# A minibinder for bacterial guanylate kinase

Target, guanylate kinase: MGSWRQSASPRTGGCAASARSRRRPSSPPSHDRPLGRLIVVSGPSGAGKSSVVEGLAKLLPFHFSVSMTTREARPGEVEGVDYRFVDRRRFQEAVAAGDLVEWAEYGGNLYGTPWDEVTGPRHRGQDVLLDIELVGARNVKHAYPEAIMIFIAPPDLAELERRLRARGDTSDADIARRLEVARLQMAEAPGLFEHLVVNDDLGAAVGQVAGILGVVPDPGGPS

Starting binder: MEEKYKEFLSEEEYKALLENIKKYKEKNVSLNPLIQVMRILFRSDGIPEEEFEKYLKEFLKKI

Here is the predicted structure of the unmutated complex.
């Protein structure tokens, strides 16, 4: 539950393209173990990213990256599950130390992806999934050209609007602004994301993402 | 034909799609995400799928 919670935090900070963060050689076993893949999922708010990621987690193992943030925890949020909650000084120290893959400021708060959420699991052969905003995704792709970039889109904006209204916490003016942002995000996504998945039917969307990641559909599954 | 569909997109959206076309020509990347986005946006503006498919055929001939 918490590790699949959708964050609305964008990322604008550049990933340190320095090789300095790879100081420790892995212990060499007699068998080579390939690095886990880096999977970036993005998409407009309301497109159903968290539901797709939750469904995907039932089909293959991956480490869901837990972001670091300077905002205060909301009621019900859990340290180390929803976010790593730090103050601004500690965040800025992590930036200066090169401890973040990417970071950005949004709404007066800082958000970033710690290196140990990505590097450690990948060296252990675990796939890592980042659920980040378009700007952060651009920074990750620049730093990691091998990243698998998946954009989750709604079938149309009327459906996106309906999903946003169903949450009951967004004014008409805010919905209109979100729809305009979503249109632009979708127009920009093809230049960054080689895979676009339309989430109309959740099961089909999950299956499509699984197929992109090389998972063969189970023919004996529920029909 | 391109100018007809410009009537349905904001200037910012149209510019973003043109930049994606430029990247296609420079890097030989797949058009599938671009095509899917175009379909979503045309559908959102009430354009029937049959009209989109005709536009898409002409669009693909130009690139």

All structures and binding outcomes here are predicted from modelled complexes, not measured.

## Step 1: Glu13→Trp/Leu41→Gln

The binder's Glu13, in helix 2, forms a salt bridge with target Arg183 and touches target Ala187. Its Leu41, in helix 3, rests against the same arginine. The prediction for this pair of substitutions is reduced binding.

The variant cannot be placed reliably on the target. Disturbing Arg183's partners may be responsible, but the two effects cannot be separated. The starting design remains the current lead.

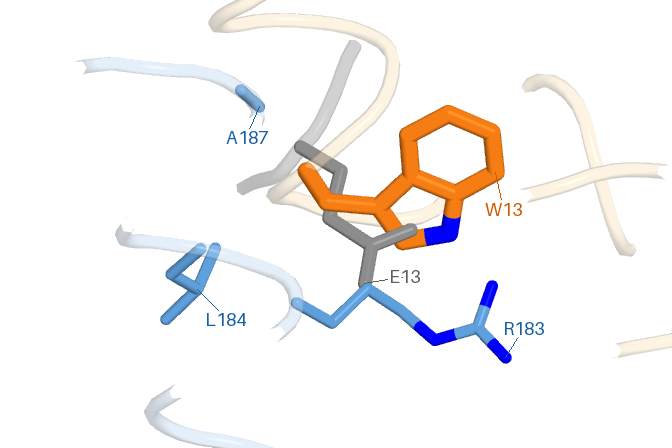
Glu13→Trp, with the old side chain in gray, the new one in orange, and target Arg183, Leu184 and Ala187 in blue. These views use one predicted model apiece and draw its polar contacts as dashes; the description keeps to bonds found in a majority of the models.

## Step 2: Leu41→Asp

Binder Leu41, which lies against target Arg183, now changes alone. Following the substitution, predicted binding is greatly reduced.

No dependable bound arrangement emerges. Although aspartate can pair with arginine, leucine probably covers the arginine's hydrocarbon stem, where burying a carboxylate would be costly.

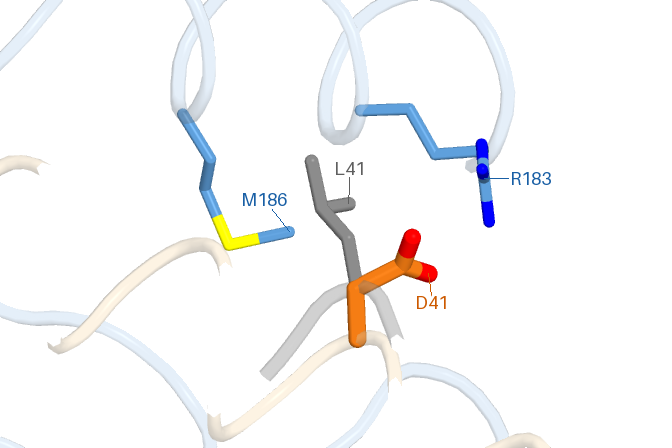
Leu41→Asp, overlaid on the earlier pose, with target Arg183 and Met186.

## Step 3: Pro33→Phe

Pro33, in the binder's helix 3, touches target Pro190. The likely effect of phenylalanine here is that binding gets neither stronger nor weaker.

The ring keeps Pro190 and reaches target Ala189, Phe193, Glu194, His195 and Leu196. Binder Glu12 and Val29 also gain contacts. This broader footprint brings no evident benefit, and the current lead keeps proline.

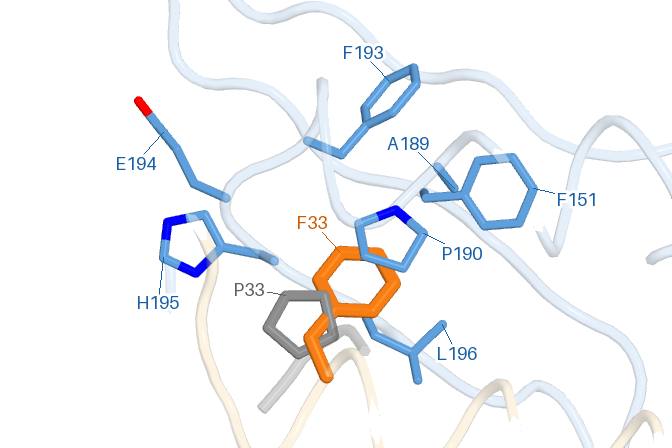
Pro33→Phe amid target residues including Pro190, Phe193 and Leu196.

## Step 4: Glu13→Trp/Lys23→His

Binder Glu13 pairs with target Arg183. Farther along helix 2, Lys23 touches target Gly191 and sits near the like charge of target Arg138. In silico, the variant's affinity declines relative to the current lead.

Its placement is uncertain. Tryptophan again removes a polar partner of Arg183, a plausible cause, but it has not been tried alone.

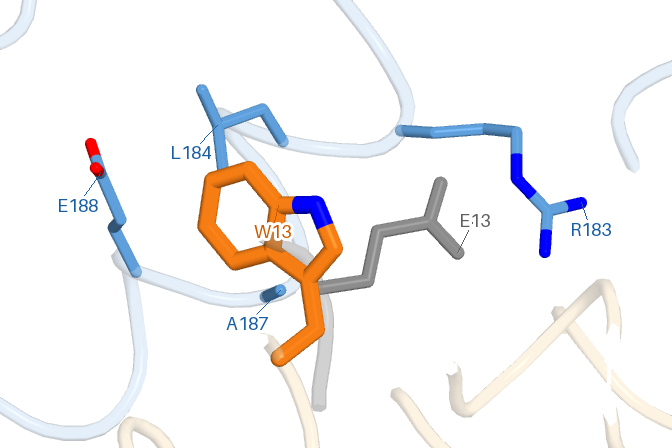
Glu13→Trp, overlaid on the earlier pose, with target Arg183, Leu184, Ala187 and Glu188.

## Step 5: Pro33→Tyr/Asp45→Tyr

In the binder's helix 3, Pro33 meets target Pro190 and Asp45 forms a salt bridge with target Arg183. The double variant is predicted to bind far less tightly than the current lead.

The model offers no trustworthy contacts. Since position 33 tolerates phenylalanine, suspicion falls on replacing Asp45, although neither tyrosine is examined separately.

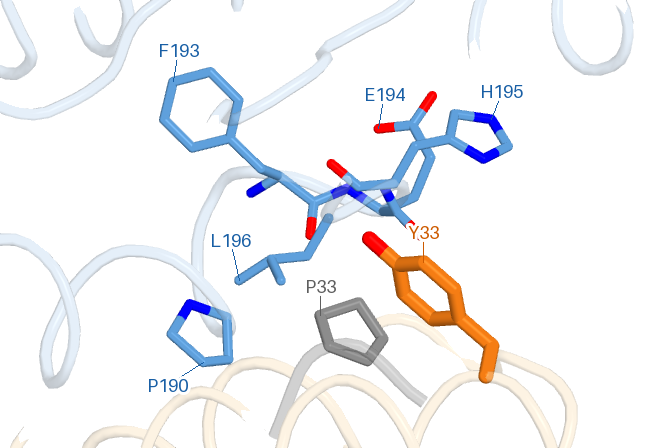
Pro33→Tyr, overlaid on the earlier pose, with target Pro190 and Phe193 through Leu196.

## Step 6: Asn20→Ile

Asn20, in the binder's helix 2, hydrogen-bonds to the target backbone at Ala187 and Gly191 and touches Pro190. The predicted verdict is that isoleucine reduces binding.

The bound geometry is unresolved. Either the lost hydrogen bonds or the bulk of a branched side chain could be responsible.

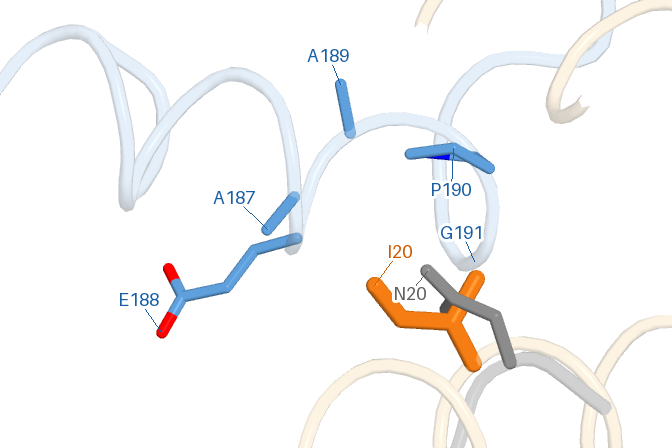
Asn20→Ile, overlaid on the earlier pose, with target Ala187 through Gly191.

## Step 7: Phe8→Val/Glu19→Lys

Binder Phe8, in helix 1, hydrogen-bonds through its backbone to target Arg183, while Glu19, in helix 2, has no persistent target contact. Following these substitutions, predicted binding is greatly enhanced, and the variant becomes the current lead.

Val8 keeps the backbone bond, and Lys19 also lacks a steady partner. Binder Glu12 now touches target Leu184, and binder Glu13 approaches the like charge of target Glu180. These contacts do not explain so large a gain, and neither substitution can claim it alone.

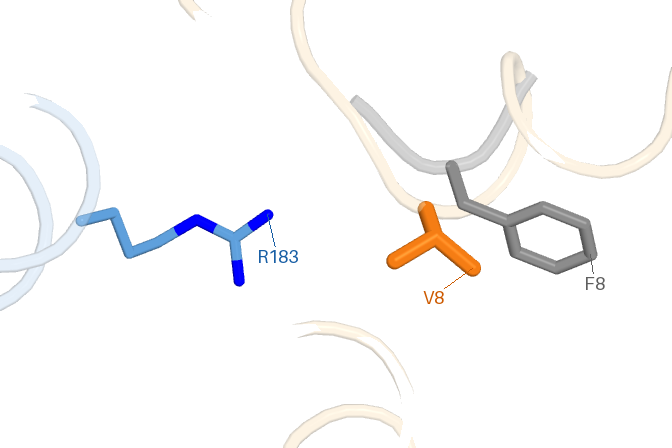
Phe8→Val beside target Arg183.

## Step 8: Asn32→Ser

Asn32, in the binder's helix 3, makes no lasting contact with the target. In silico, the serine variant's affinity is on par with the current lead.

Serine is equally unengaged, which probably explains the indifference. Asn32 stays.

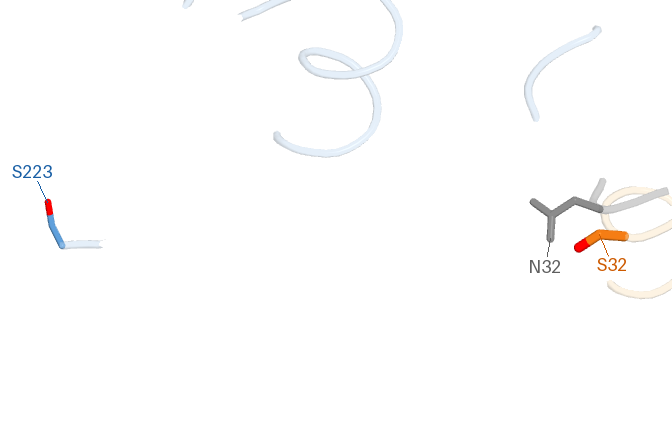
Asn32→Ser with target Ser223.

## Step 9: Glu12→Lys

Binder Glu12, in helix 2, lies against target Leu184. The lysine variant is expected to bind about as tightly as the current lead.

Lysine preserves that contact, suggesting that it depends on the methylene groups both residues share. Binder Glu13 is no longer close to target Glu180, with no apparent net gain. The substitution is not retained.

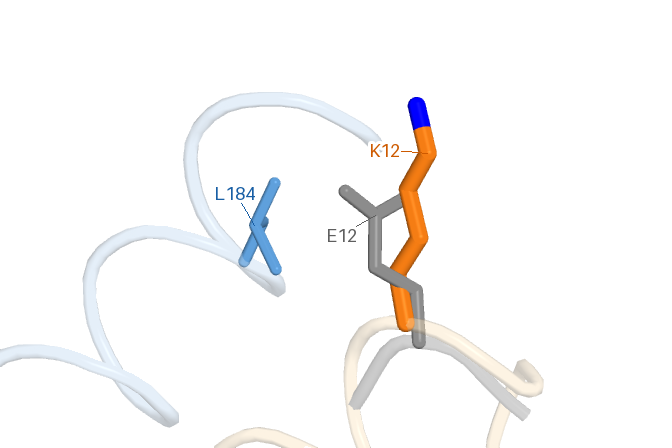
Glu12→Lys beside target Leu184.

## Step 10: Tyr24→Glu

In the current lead, Tyr24 of helix 2 rests on target Pro190 and hydrogen-bonds to its backbone. The prediction for glutamate is sharply reduced binding.

Glu24 only grazes target Pro190 and Gly191, and binder Ile40 loses contact with target Pro155. Aromatic rings sit well against proline, and a shorter, charged side chain probably replaces neither that surface nor the hydroxyl donor.

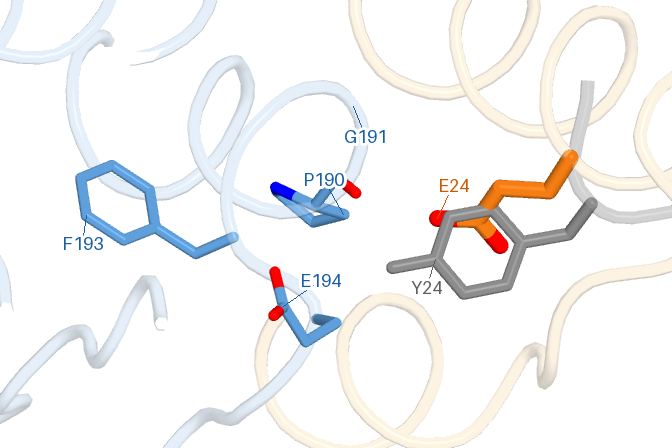
Tyr24→Glu with target Pro190, Gly191, Phe193 and Glu194.

## Step 11: Asn20→Ile

This substitution returns in the binder carrying Val8 and Lys19, where Asn20 still bonds to the backbone of target Ala187 and Gly191. Following the change, modelled binding is reduced.

Ile20 touches target Pro190 and Gly191 without those hydrogen bonds. Binder Pro33 gains target Glu194, while binder Glu13 loses target Leu184, suggesting that the branched side chain alters how the helices sit.

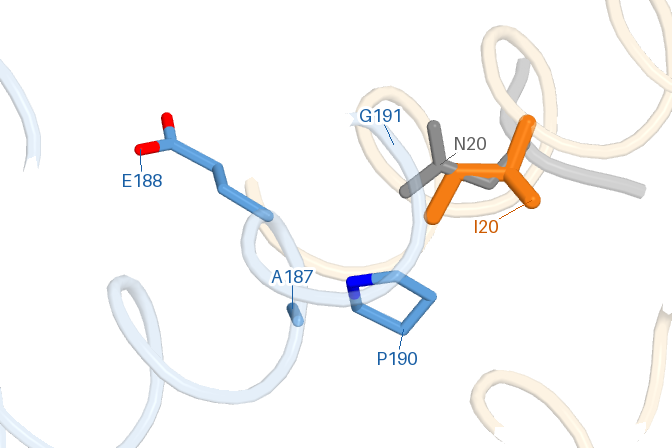
Asn20→Ile with target Ala187, Glu188, Pro190 and Gly191.

## Step 12: Glu13→Tyr

Binder Glu13 holds its salt bridge to target Arg183, touching Leu184 and lying near Glu180 on the same chain. The likely effect of tyrosine is that binding gets much weaker.

No reliable complex results. Together with the tryptophan variants, this suggests that a large ring is a poor substitute for a compact polar partner of Arg183.

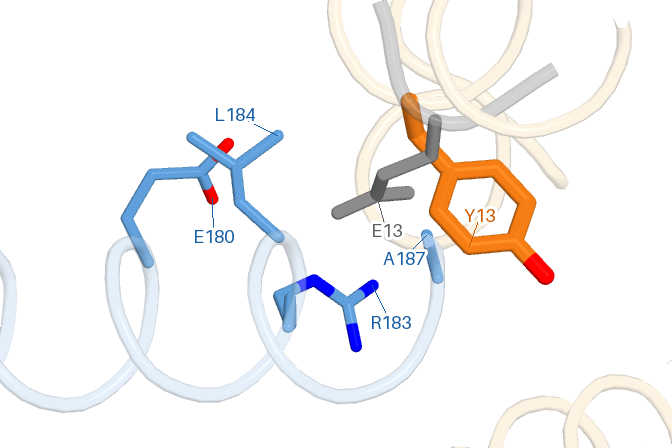
Glu13→Tyr with target Glu180, Arg183, Leu184 and Ala187.

## Step 13: Asn20→Ala

Alanine removes the amide through which binder Asn20 bonds to target Ala187 and Gly191. In silico, affinity improves over the current lead, and Ala20 is carried forward.

Its methyl group settles against target Pro190. The hydrogen bonds thus appear dispensable, and isoleucine's difficulty is more likely size or branching. Alanine also favors helix formation, which may contribute.

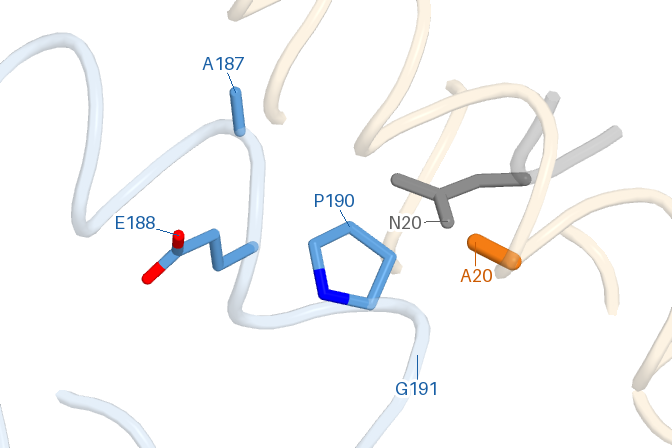
Asn20→Ala with target Ala187, Glu188, Pro190 and Gly191.

## Step 14: Glu13→Gln

Binder Glu13 pairs with target Arg183 and touches target Leu184 and Ala187. Glutamine keeps its length but removes its charge. The variant is predicted to bind far less tightly than the current lead.

The binder shifts, and Gln13 leaves Arg183 to hydrogen-bond with target Glu188, still touching Ala187. Binder Glu12 and Ala16 lose contacts, while Leu9 and Tyr24 gain others. The amide seems to favor a less productive alignment.

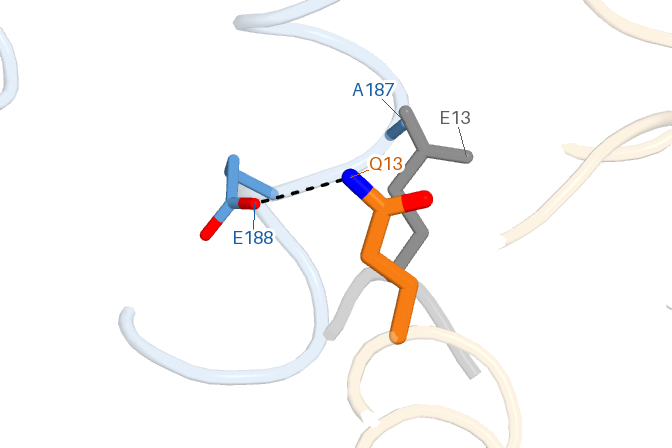
Glu13→Gln, with the old binder overlaid on the new pose, beside target Ala187 and Glu188.

## Step 15: Leu34→Phe/Arg43→Glu

In the binder's helix 3, Leu34 contacts target Pro190, while Arg43 bonds to the backbone of target Pro155 and lies against target Asp156. Together, the substitutions are expected to reduce binding severely.

Phe34 scarcely reaches Pro190, Glu43 has no stable partner, and binder Pro33 moves from target Pro190 to Leu196. Repulsion between Glu43 and Asp156 is plausible, but a poorly fitting ring could also contribute.

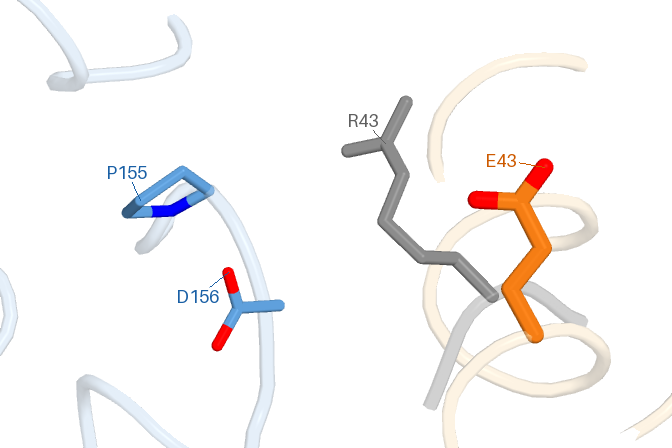
Arg43→Glu with target Pro155 and Asp156.

## Step 16: Ala16→Val

Ala16, in the binder's helix 2, sits against target Ala187 and Glu188. Following its replacement by valine, computed binding is greatly reduced.

Valine touches the same residues, so the contacts alone do not explain the loss. It may crowd two closely apposed helices, and it is less suited to a helix than alanine.

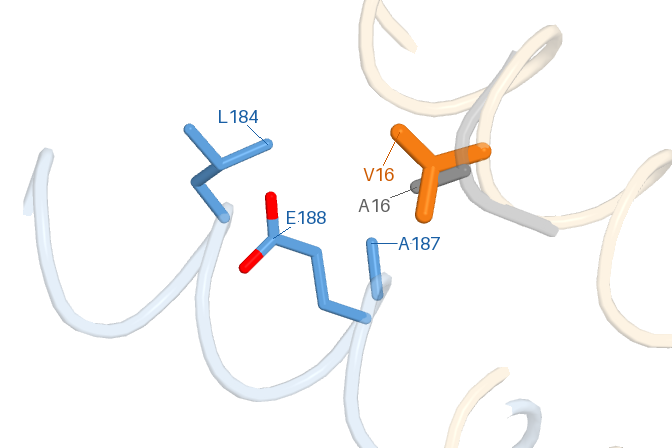
Ala16→Val with target Leu184, Ala187 and Glu188.

## Step 17: Glu13→Asn

Binder Glu13, paired with target Arg183 but near target Glu180, becomes both shorter and neutral. The likely effect is that binding gets stronger, and this variant becomes the current lead.

The binder shifts, with Asn13 hydrogen-bonding to Arg183. Binder Glu12 and Ala16 move onto that arginine, Lys19 reaches target Ala187, and Val8 gives up its backbone bond. A negative charge at position 13 therefore seems unnecessary. Asparagine may avoid repulsion from Glu180 while, unlike glutamine, keeping hold of Arg183.

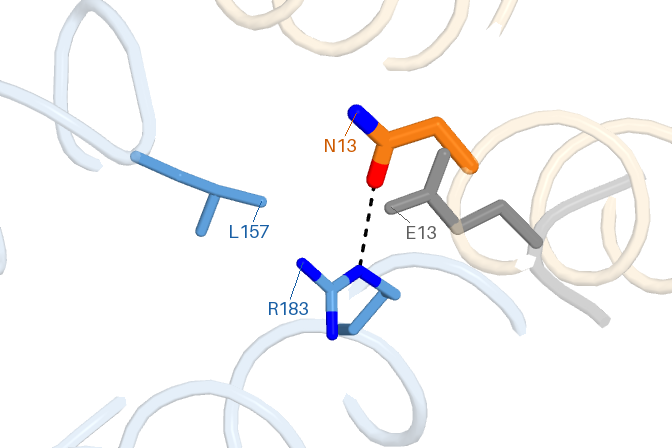
Glu13→Asn, with the old binder overlaid on the new pose, beside target Leu157 and Arg183.

## Phe8→Val/Glu13→Asn/Glu19→Lys/Asn20→Ala

The best design of the series carries these four substitutions. It is predicted to bind far better than the start, and its interface is modelled with confidence.

Final binder: MEEKYKEVLSEENYKALLKAIKKYKEKNVSLNPLIQVMRILFRSDGIPEEEFEKYLKEFLKKI

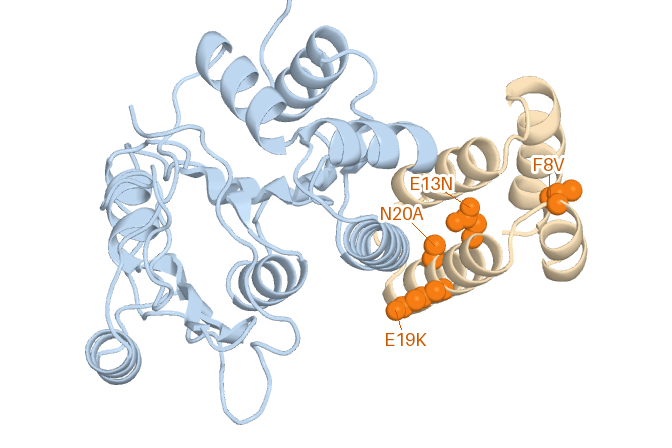
The whole final complex, with the target in pale blue, the binder in pale orange, and side chains that differ from the start as orange spheres.

## What this target wants from a binder

The predictions favor a close fit between binder helix 2 and the target surface from Arg183 to Gly191. Binder position 13 does best with a polar side chain that engages Arg183: asparagine first, then glutamate, with glutamine and aromatic rings disfavored. Positions 16 and 20 favor alanine over the β-branched residues tried. In the final model, binder Lys19 and Lys23 form salt bridges with target Glu188, though their individual contributions are untested.

Helix 3 supplies a largely nonpolar face, with binder Leu34, Val37 and Ile40 covering the target patch of Pro155, Met186 and Pro190. Beside it, binder Arg43 pairs with target Asp156 and Asp200, suggesting a preference for positive charge, and binder Ser44 bonds to the backbone of target Leu157.

The predictions also favor keeping binder Tyr24 and Leu41 over acidic replacements, although both were tested before the final shift and neither is among the final contacts. Positions 12, 32 and 33 tolerate the single substitutions tried. Overall, the models reward small side chains where the helices meet and well-placed polar partners more than added bulk.